Biochemist: The site on this VCBS repeat-containing protein from Pontibacter sp. SGAir0037 mixes exposed hydrophobic side chains with acids and bases, mostly on strands. How does a binder cover the greasy parts while accommodating charges of both signs?

The target sequence is: MNTDQLDEVADSATNTRRDIVARPGTEEDLDPLPLPQPVLQLLEKHYSGWKQPALAEGVEKNSRSHEQGPYSVSGDFNGDGQQDYAVQIQQDEHVVMLAFLQSADSWQVQELKKDILFNDRGNLKTPYYLYLTEAGQEIRNQQNNQEITTPYDAVTVALNNNAEIYVLENGRFIRYNSSN

The starting 75-residue minibinder is: SAFAEVADDLAHAVRDQYIIYQMKLERPRKEIAESGDGEEIAALYAEMEGKTEDFLDWLPKTFEESLEELERRLQ

Computed backbone of the complex, before any changes:
Amino acid sequence: MNTDQLDEVADSATNTRRDIVARPGTEEDLDPLPLPQPVLQLLEKHYSGWKQPALAEGVEKNSRSHEQGPYSVSGDFNGDGQQDYAVQIQQDEHVVMLAFLQSADSWQVQELKKDILFNDRGNLKTPYYLYLTEAGQEIRNQQNNQEITTPYDAVTVALNNNAEIYVLENGRFIRYNSSN
Amino acid sequence: SAFAEVADDLAHAVRDQYIIYQMKLERPRKEIAESGDGEEIAALYAEMEGKTEDFLDWLPKTFEESLEELERRLQ
């Protein structure tokens, strides 16, 4: 919706101050994401130039309390008993949150969220970490107080102590917001 | 309702950007606390002030865009 457009405008303005393209010596610290080959092929096809983002300070510490994350999670997001994946990647100056759904012999990708990485003296960093919300959790849509129980595993995109929970509904991920 | 949806999206965007803004200040604060060099400290405060100005410039633009979106949805 248009709120995503508002976020993009603000982040873009923030990242245009100075030294935006200067990123010396940042590539060598990346570890490969532990993703299946079909997911890697889809990333190369649709998100050319992708890489694992560097973490902002404190993100790893916050992620430690969860069994999965901060870069990727796996679970059954659509209830078919097959493993699905979600990841955060860097493409250019953006972090992109993606879900990959396995269905029979095929894979689909959905973009959950896109934001501008913040620049720390030329080093682009993500403030986000991922974790899994297991099926059976009660969550509320804060806009209308509608309550659901997650029917399948869901993807959580966390920013400090705040969480956006992405639940697959009718073939599309729907964002629920939570604050613990 | 359109109003509730726009208001909720705006509130979450502001909260998220405020948190990110606070995170952008952590390194300069740490370096100020560890520095004994007045020129380095002044440069770090200027960096923090720049991040603050960016956030404060963003905030009213975001409110204006949310009101424009609400107007479009109510047509």

Structural biologist: It lays its first helix along the site. Binder Ile19, Ile20 and Met23 together cover target Phe118, Pro127 and Leu159, with charged residues on either side. All structures and binding effects here are computed predictions, not measurements.

Biochemist: The first step is R27K, in helix 1. What happens?

Structural biologist: Computed binding goes up sharply, making this the best design so far. Binder Arg27 pairs with target Asp120 but crowds the like-charged Arg121. Lysine keeps the salt bridge, and its smaller head may fit more easily, though it lies near target Lys125. The pose also shifts, and binder Asp16 gains a hydrogen bond to target Tyr128, so the benefit may not be local.

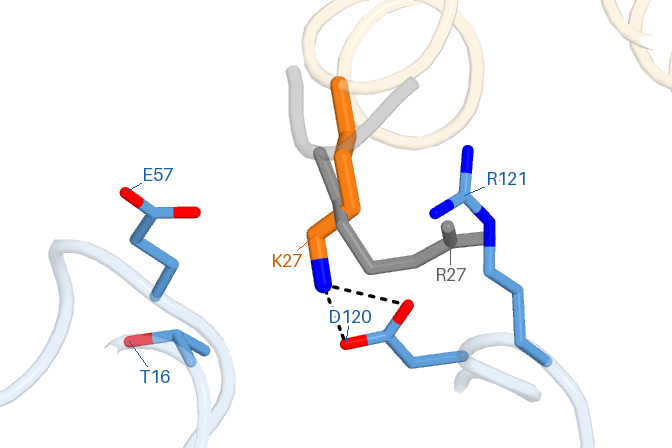
R27K near target Asp120 and Arg121, with the old side chain gray, the new one orange and target residues blue. Throughout, dashed lines are the polar contacts of just the one model drawn; the discussion ignores those that don't recur across predictions.

Biochemist: With Lys27 in place, what about R15H?

Structural biologist: It is predicted to bind worse, so Arg15 stays. The arginine rests on target Asn162 and forms a salt bridge with Glu164. Histidine, shorter and mostly uncharged, only grazes Asn162, and the missing ion pair probably explains the drop.

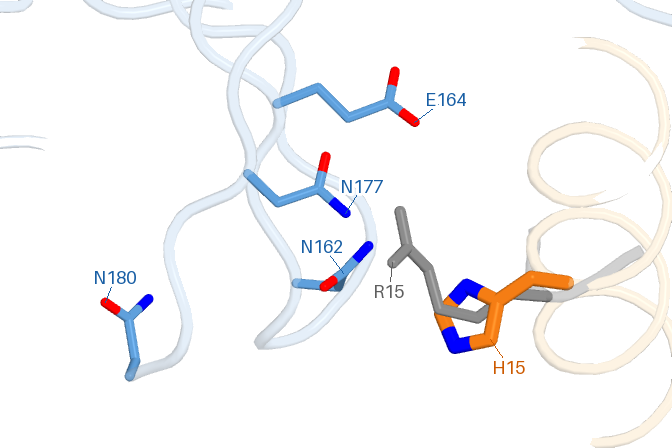
R15H beside target Asn162, Glu164 and Asn177.

Biochemist: Next come A2V and H12S together.

Structural biologist: The pair scores above the best design so far, and both swaps carry forward. Binder position 2 makes no lasting contact either way. His12 leans on target Glu164 and Arg175, hydrogen bonding to the latter, whereas Ser12 hydrogen bonds to Lys113 and Glu164. Binder Asp8 also gains a backbone hydrogen bond to Arg175. A small hydroxyl may let the helix settle closer, but the swaps aren't tested separately.

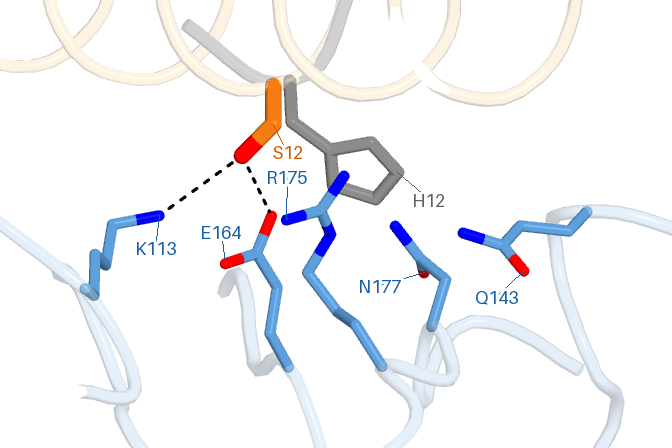
H12S among target Lys113, Glu164 and Arg175.

Biochemist: And D9Y with P28E, both in helix 1?

Structural biologist: Predicted binding is much weaker, and neither is kept. Tyrosine cannot replace the salt bridge from binder Asp9 to target Arg175, while Pro28 only brushes target Arg121. The variant has no reliable placement, so its new contacts are unknown and either swap could be responsible.

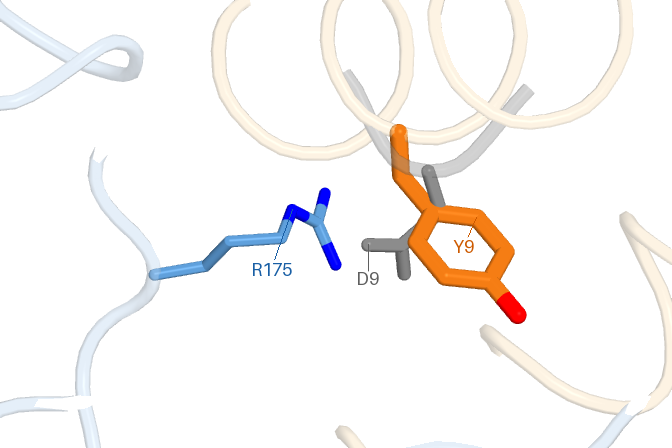
D9Y near target Arg175, with the variant laid onto the earlier pose.

Biochemist: What does E31R with K51H do?

Structural biologist: Computed binding goes down steeply. Binder Glu31 forms a salt bridge with target Arg121; Arg31 finds no steady partner, and binder Lys27 loses touch with Arg121 too. In helix 2, His51 gives up the lysine's faint contact with target Asn119. I suspect the charge reversal, though it isn't isolated.

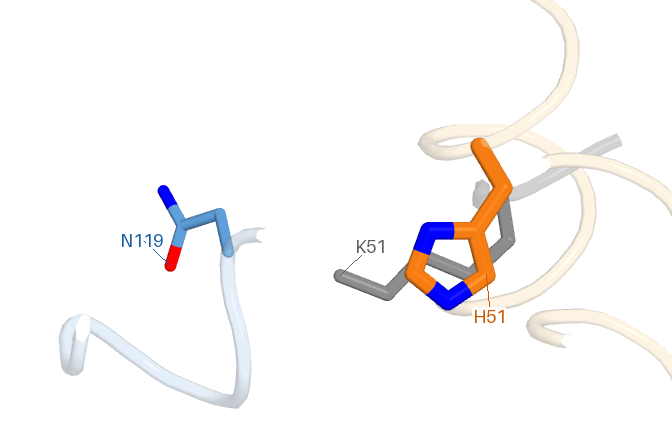
K51H near target Asn119.

Biochemist: How about E5N and P28Q?

Structural biologist: That variant scores far below the best design so far. Binder position 5 has no steady contact before or after, and Gln28 loses proline's light touch on target Arg121. Yet the pose moves, taking binder Lys27 away from Arg121. The swapped residues' own contacts don't explain so large a loss.

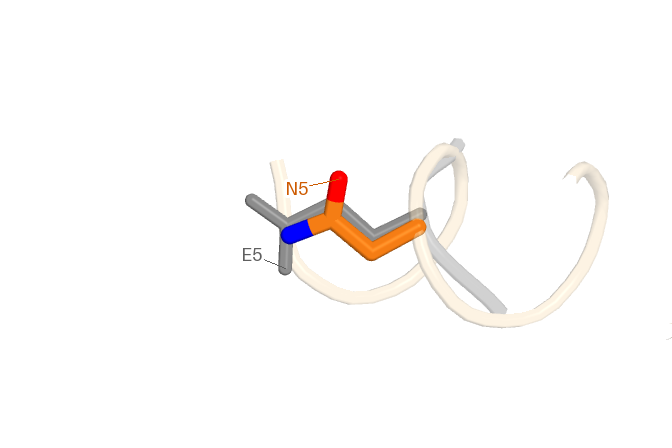
E5N, with the old binder laid onto the new pose and no target residue close enough to draw.

Biochemist: The next step combines K24M with L44Y, one in each helix.

Structural biologist: It is predicted to be strongly deleterious. Binder Met24 lies against target Phe118 as the lysine does, while Tyr44 loses leucine's marginal contact with Arg121. The binder repositions: its Trp58 engages target Ile116 and its Met23 trades Pro127 for Asn160, but its Lys27 loses the salt bridge to Asp120. The new contacts apparently don't compensate.

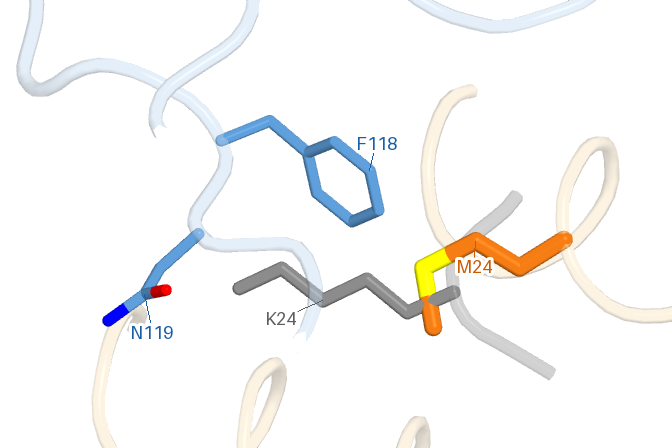
K24M beside target Phe118 and Asn119.

Biochemist: And I20A with K24E?

Structural biologist: The design is predicted to bind far worse, and no dependable pose emerges. Binder Ile20 reaches target Phe118, Pro127 and Leu159, so alanine would probably leave a hollow in the hydrophobic centre. Glu24 also reverses a charge beside Phe118, so the blame can't be divided.

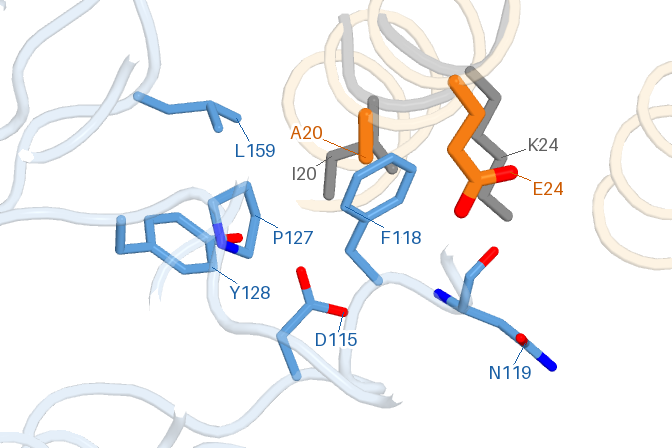
I20A and K24E laid onto the earlier pose, near target Phe118, Pro127 and Leu159.

Biochemist: What about D16E alone?

Structural biologist: Predicted binding is far weaker. Binder Asp16 pairs with target Lys113, hydrogen bonds to Tyr128 and nestles against Tyr128 and Leu159, despite nearby Asp115 and Glu164. Glutamate keeps most of that but no longer presses on Tyr128. Meanwhile binder Asp8 and Ser12 lose hydrogen bonds to Arg175 and Lys113, and binder Arg15 loses its bridge to Glu164. The extra methylene seems to push its neighbours out of register.

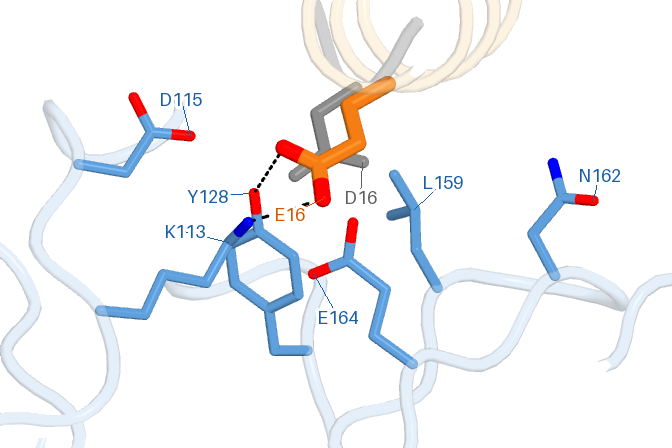
D16E among target Lys113, Asp115, Tyr128 and Leu159.

Biochemist: Then Q17F with K51E?

Structural biologist: This scores well below the best design so far, by a large margin. Phenylalanine cannot make binder Gln17's hydrogen bond to target Asp115, and Glu51 reverses a charge that just reaches target Asn119. Either could matter, but the placement is too uncertain to tell.

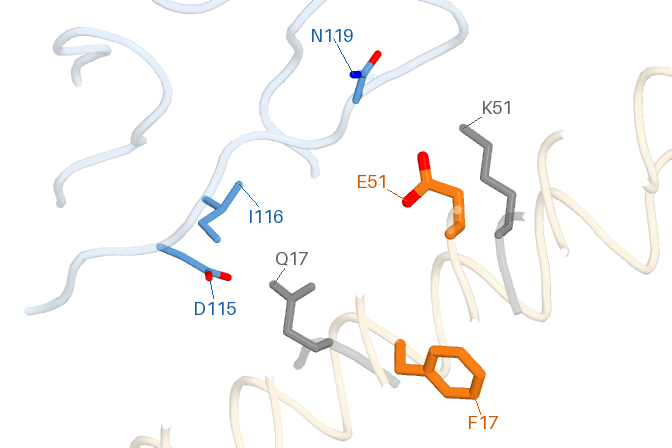
Q17F and K51E laid onto the earlier pose, near target Asp115, Ile116 and Asn119.

Biochemist: How do S12T and I19V fare?

Structural biologist: Computed binding goes down a long way. Binder Thr12 lacks serine's hydrogen bonds to target Lys113 and Glu164 and only skims the surface. Val19 keeps isoleucine's contact with Leu159 but not Asn162, and binder Asp16 loses its hold on target Tyr128. Threonine's branch may obstruct the fit, or valine may be too short to seat the helix.

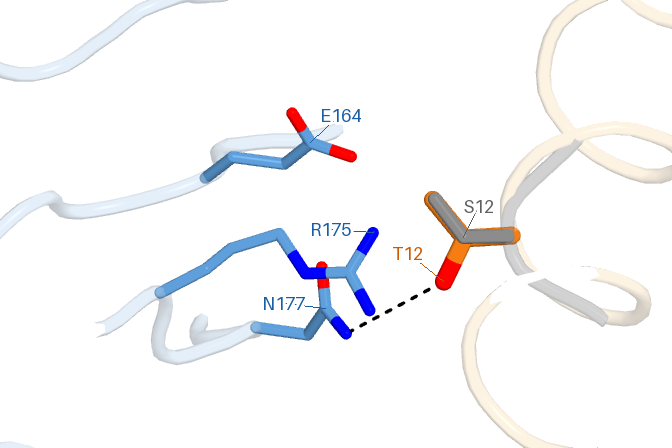
S12T near target Glu164, Arg175 and Asn177, with the old binder laid onto the new pose.

Biochemist: What is the effect of Q17R?

Structural biologist: It is predicted to be about neutral, so Gln17 stays. The binder's hydrogen bond to target Asp115 becomes a salt bridge. Perhaps the cost of desolvating and ordering an arginine offsets the added attraction.

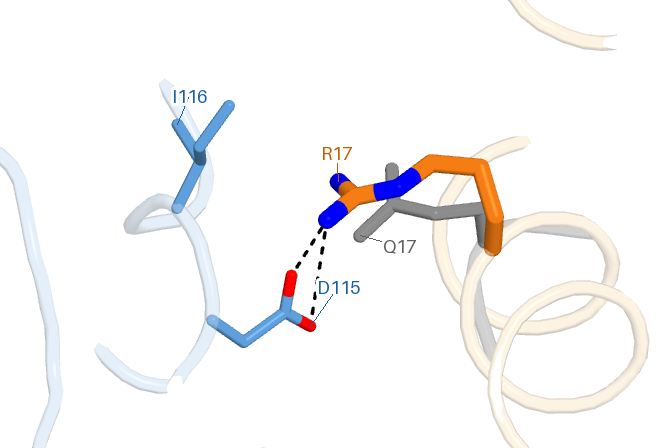
Q17R beside target Asp115 and Ile116.

Biochemist: Now D16E comes with E31Y.

Structural biologist: The combination is predicted to bind much worse. There is no trustworthy pose to inspect, but tyrosine removes the binder acid that pairs with target Arg121. Since D16E alone already causes a large drop, this says little about Tyr31.

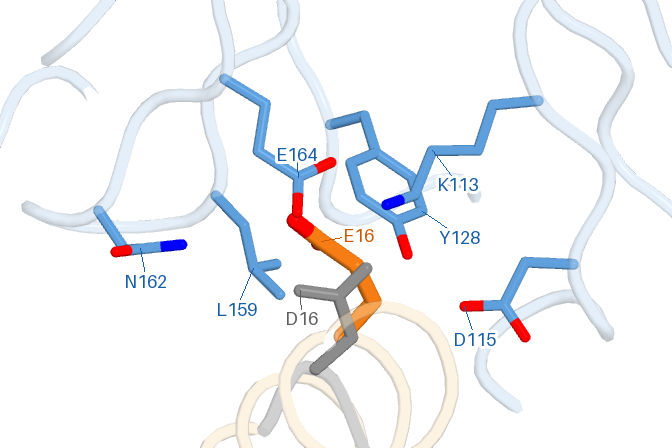
D16E laid onto the earlier pose, near target Lys113, Tyr128 and Leu159.

Biochemist: And P28Q by itself?

Structural biologist: It is predicted to be highly deleterious. As when it accompanies E5N, binder Gln28 makes no steady contact, the pose shifts and binder Lys27 leaves target Arg121. This swap is therefore enough for such a loss. Proline hardly meets the target, so I infer that its rigid ring shapes the helix and positions its neighbours.

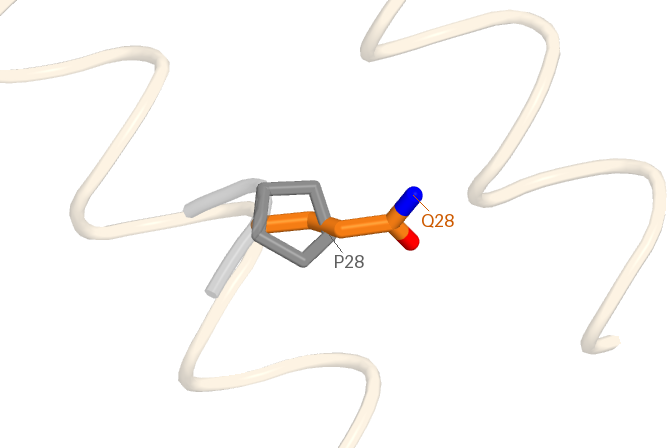
P28Q, with the old binder laid onto the new pose and no target residue within drawing range.

Biochemist: What follows from D8Y with K27Q?

Structural biologist: Predicted binding is weaker. Binder Tyr8 lies against target Gln143 and Arg175, without aspartate's salt bridge and backbone hydrogen bond to Arg175. Gln27 escapes the nearby positive charges but forfeits the bridge to target Asp120, and binder Ser12 loses its hydrogen bonds. The lost polar pairings plausibly outweigh any relief from repulsion.

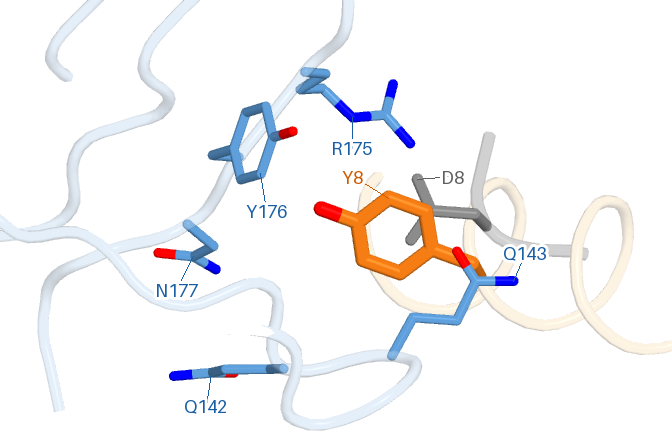
D8Y beside target Gln143, Arg175 and Asn177.

Biochemist: What about D16A?

Structural biologist: Computed binding goes down markedly. Binder Ala16 makes only glancing contact with target Tyr128 and Leu159, and lacks both the salt bridge to Lys113 and the hydrogen bond to Tyr128. Those interactions appear to be worth more than avoiding the neighbouring target acids.

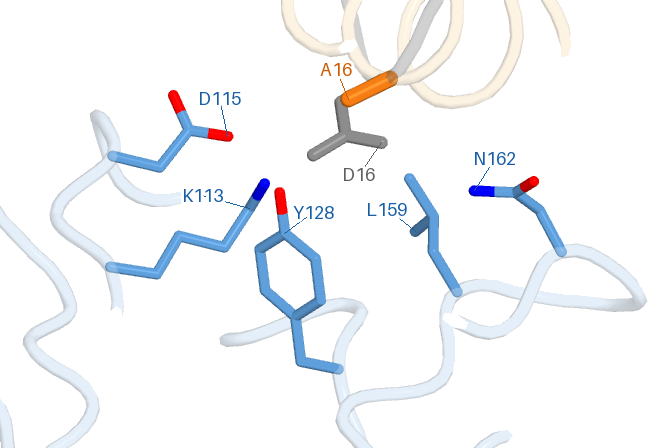
D16A among target Lys113, Tyr128 and Leu159.

Biochemist: And K24Q together with W58F?

Structural biologist: The pair is predicted to bind better and becomes the best design so far. Binder Gln24 keeps lysine's contact with target Phe118 and adds Asn119, hydrogen bonding to its backbone. In helix 2, Phe58 sits against target Ile116, which tryptophan scarcely reaches. Binder Gln17 and Ile20 also gain Ile116, and Met23 gains Phe118. An amide and a smaller ring may allow a snugger fit, though neither can take the credit alone.

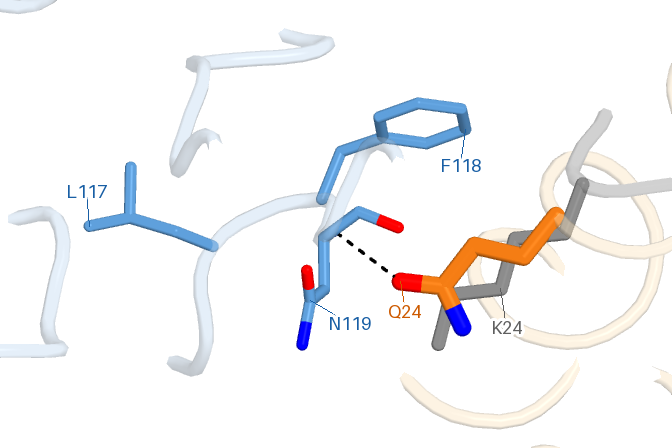
K24Q beside target Leu117, Phe118 and Asn119.

Biochemist: On that background, what does D16R do?

Structural biologist: It scores far below the best design so far, so Asp16 stays. Binder Arg16 bridges to target Asp115 and Glu164 but now faces the like charges of Lys113 and Arg175. The pose shifts, breaking binder Glu5's salt bridge to target Arg172 and the hydrogen bonds from Asp8 to Arg175 and Ser12 to Lys113. Taken with glutamate and alanine, this suggests that both length and charge matter here.

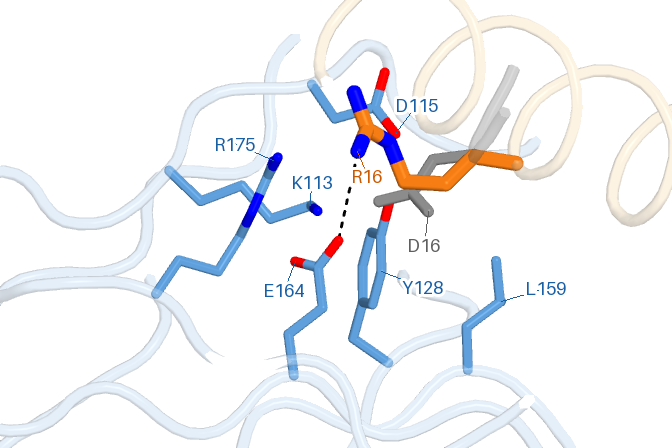
D16R among target Lys113, Asp115, Glu164 and Arg175.

Biochemist: Which design is best overall?

Structural biologist: The one carrying A2V, H12S, K24Q, R27K and W58F. Its predicted binding is far stronger than the start's, and its interface is modelled with confidence.

Its sequence is: SVFAEVADDLASAVRDQYIIYQMQLEKPRKEIAESGDGEEIAALYAEMEGKTEDFLDFLPKTFEESLEELERRLQ

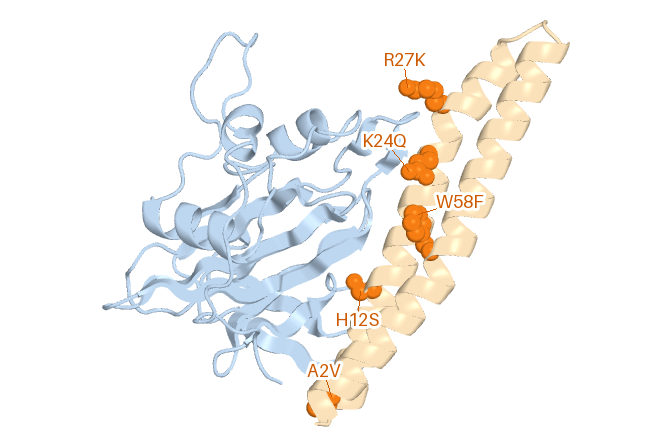
The final complex, with the target pale blue, the binder pale orange and side chains that differ from the start as orange spheres.

Biochemist: So what does this target want from a binder?

Structural biologist: The predictions favor a hydrophobic centre flanked by closely fitted polar groups. Binder Ile19, Ile20, Met23 and Phe58 cover target Ile116, Phe118, Pro127 and Leu159. Binder Gln24 offers an amide to the target's Asn119 backbone, and position 17 takes glutamine or arginine opposite target Asp115.

On one flank, they favor a short acid at binder position 16 for target Lys113 and Tyr128, a small serine at 12, and Arg15 for target Glu164. Binder acids at 5, 8 and 9 meet target Arg172 and Arg175. On the other, they favor binder Lys27 for target Asp120, Glu31 and Glu47 for target Arg121, and proline at 28.

They argue most clearly against lengthening, trimming or reversing binder Asp16, replacing Pro28 with glutamine, or putting histidine at 15. With less certainty, because the swaps come in pairs, they also disfavor shrinking the central isoleucines or giving up the acids that face the target's arginines.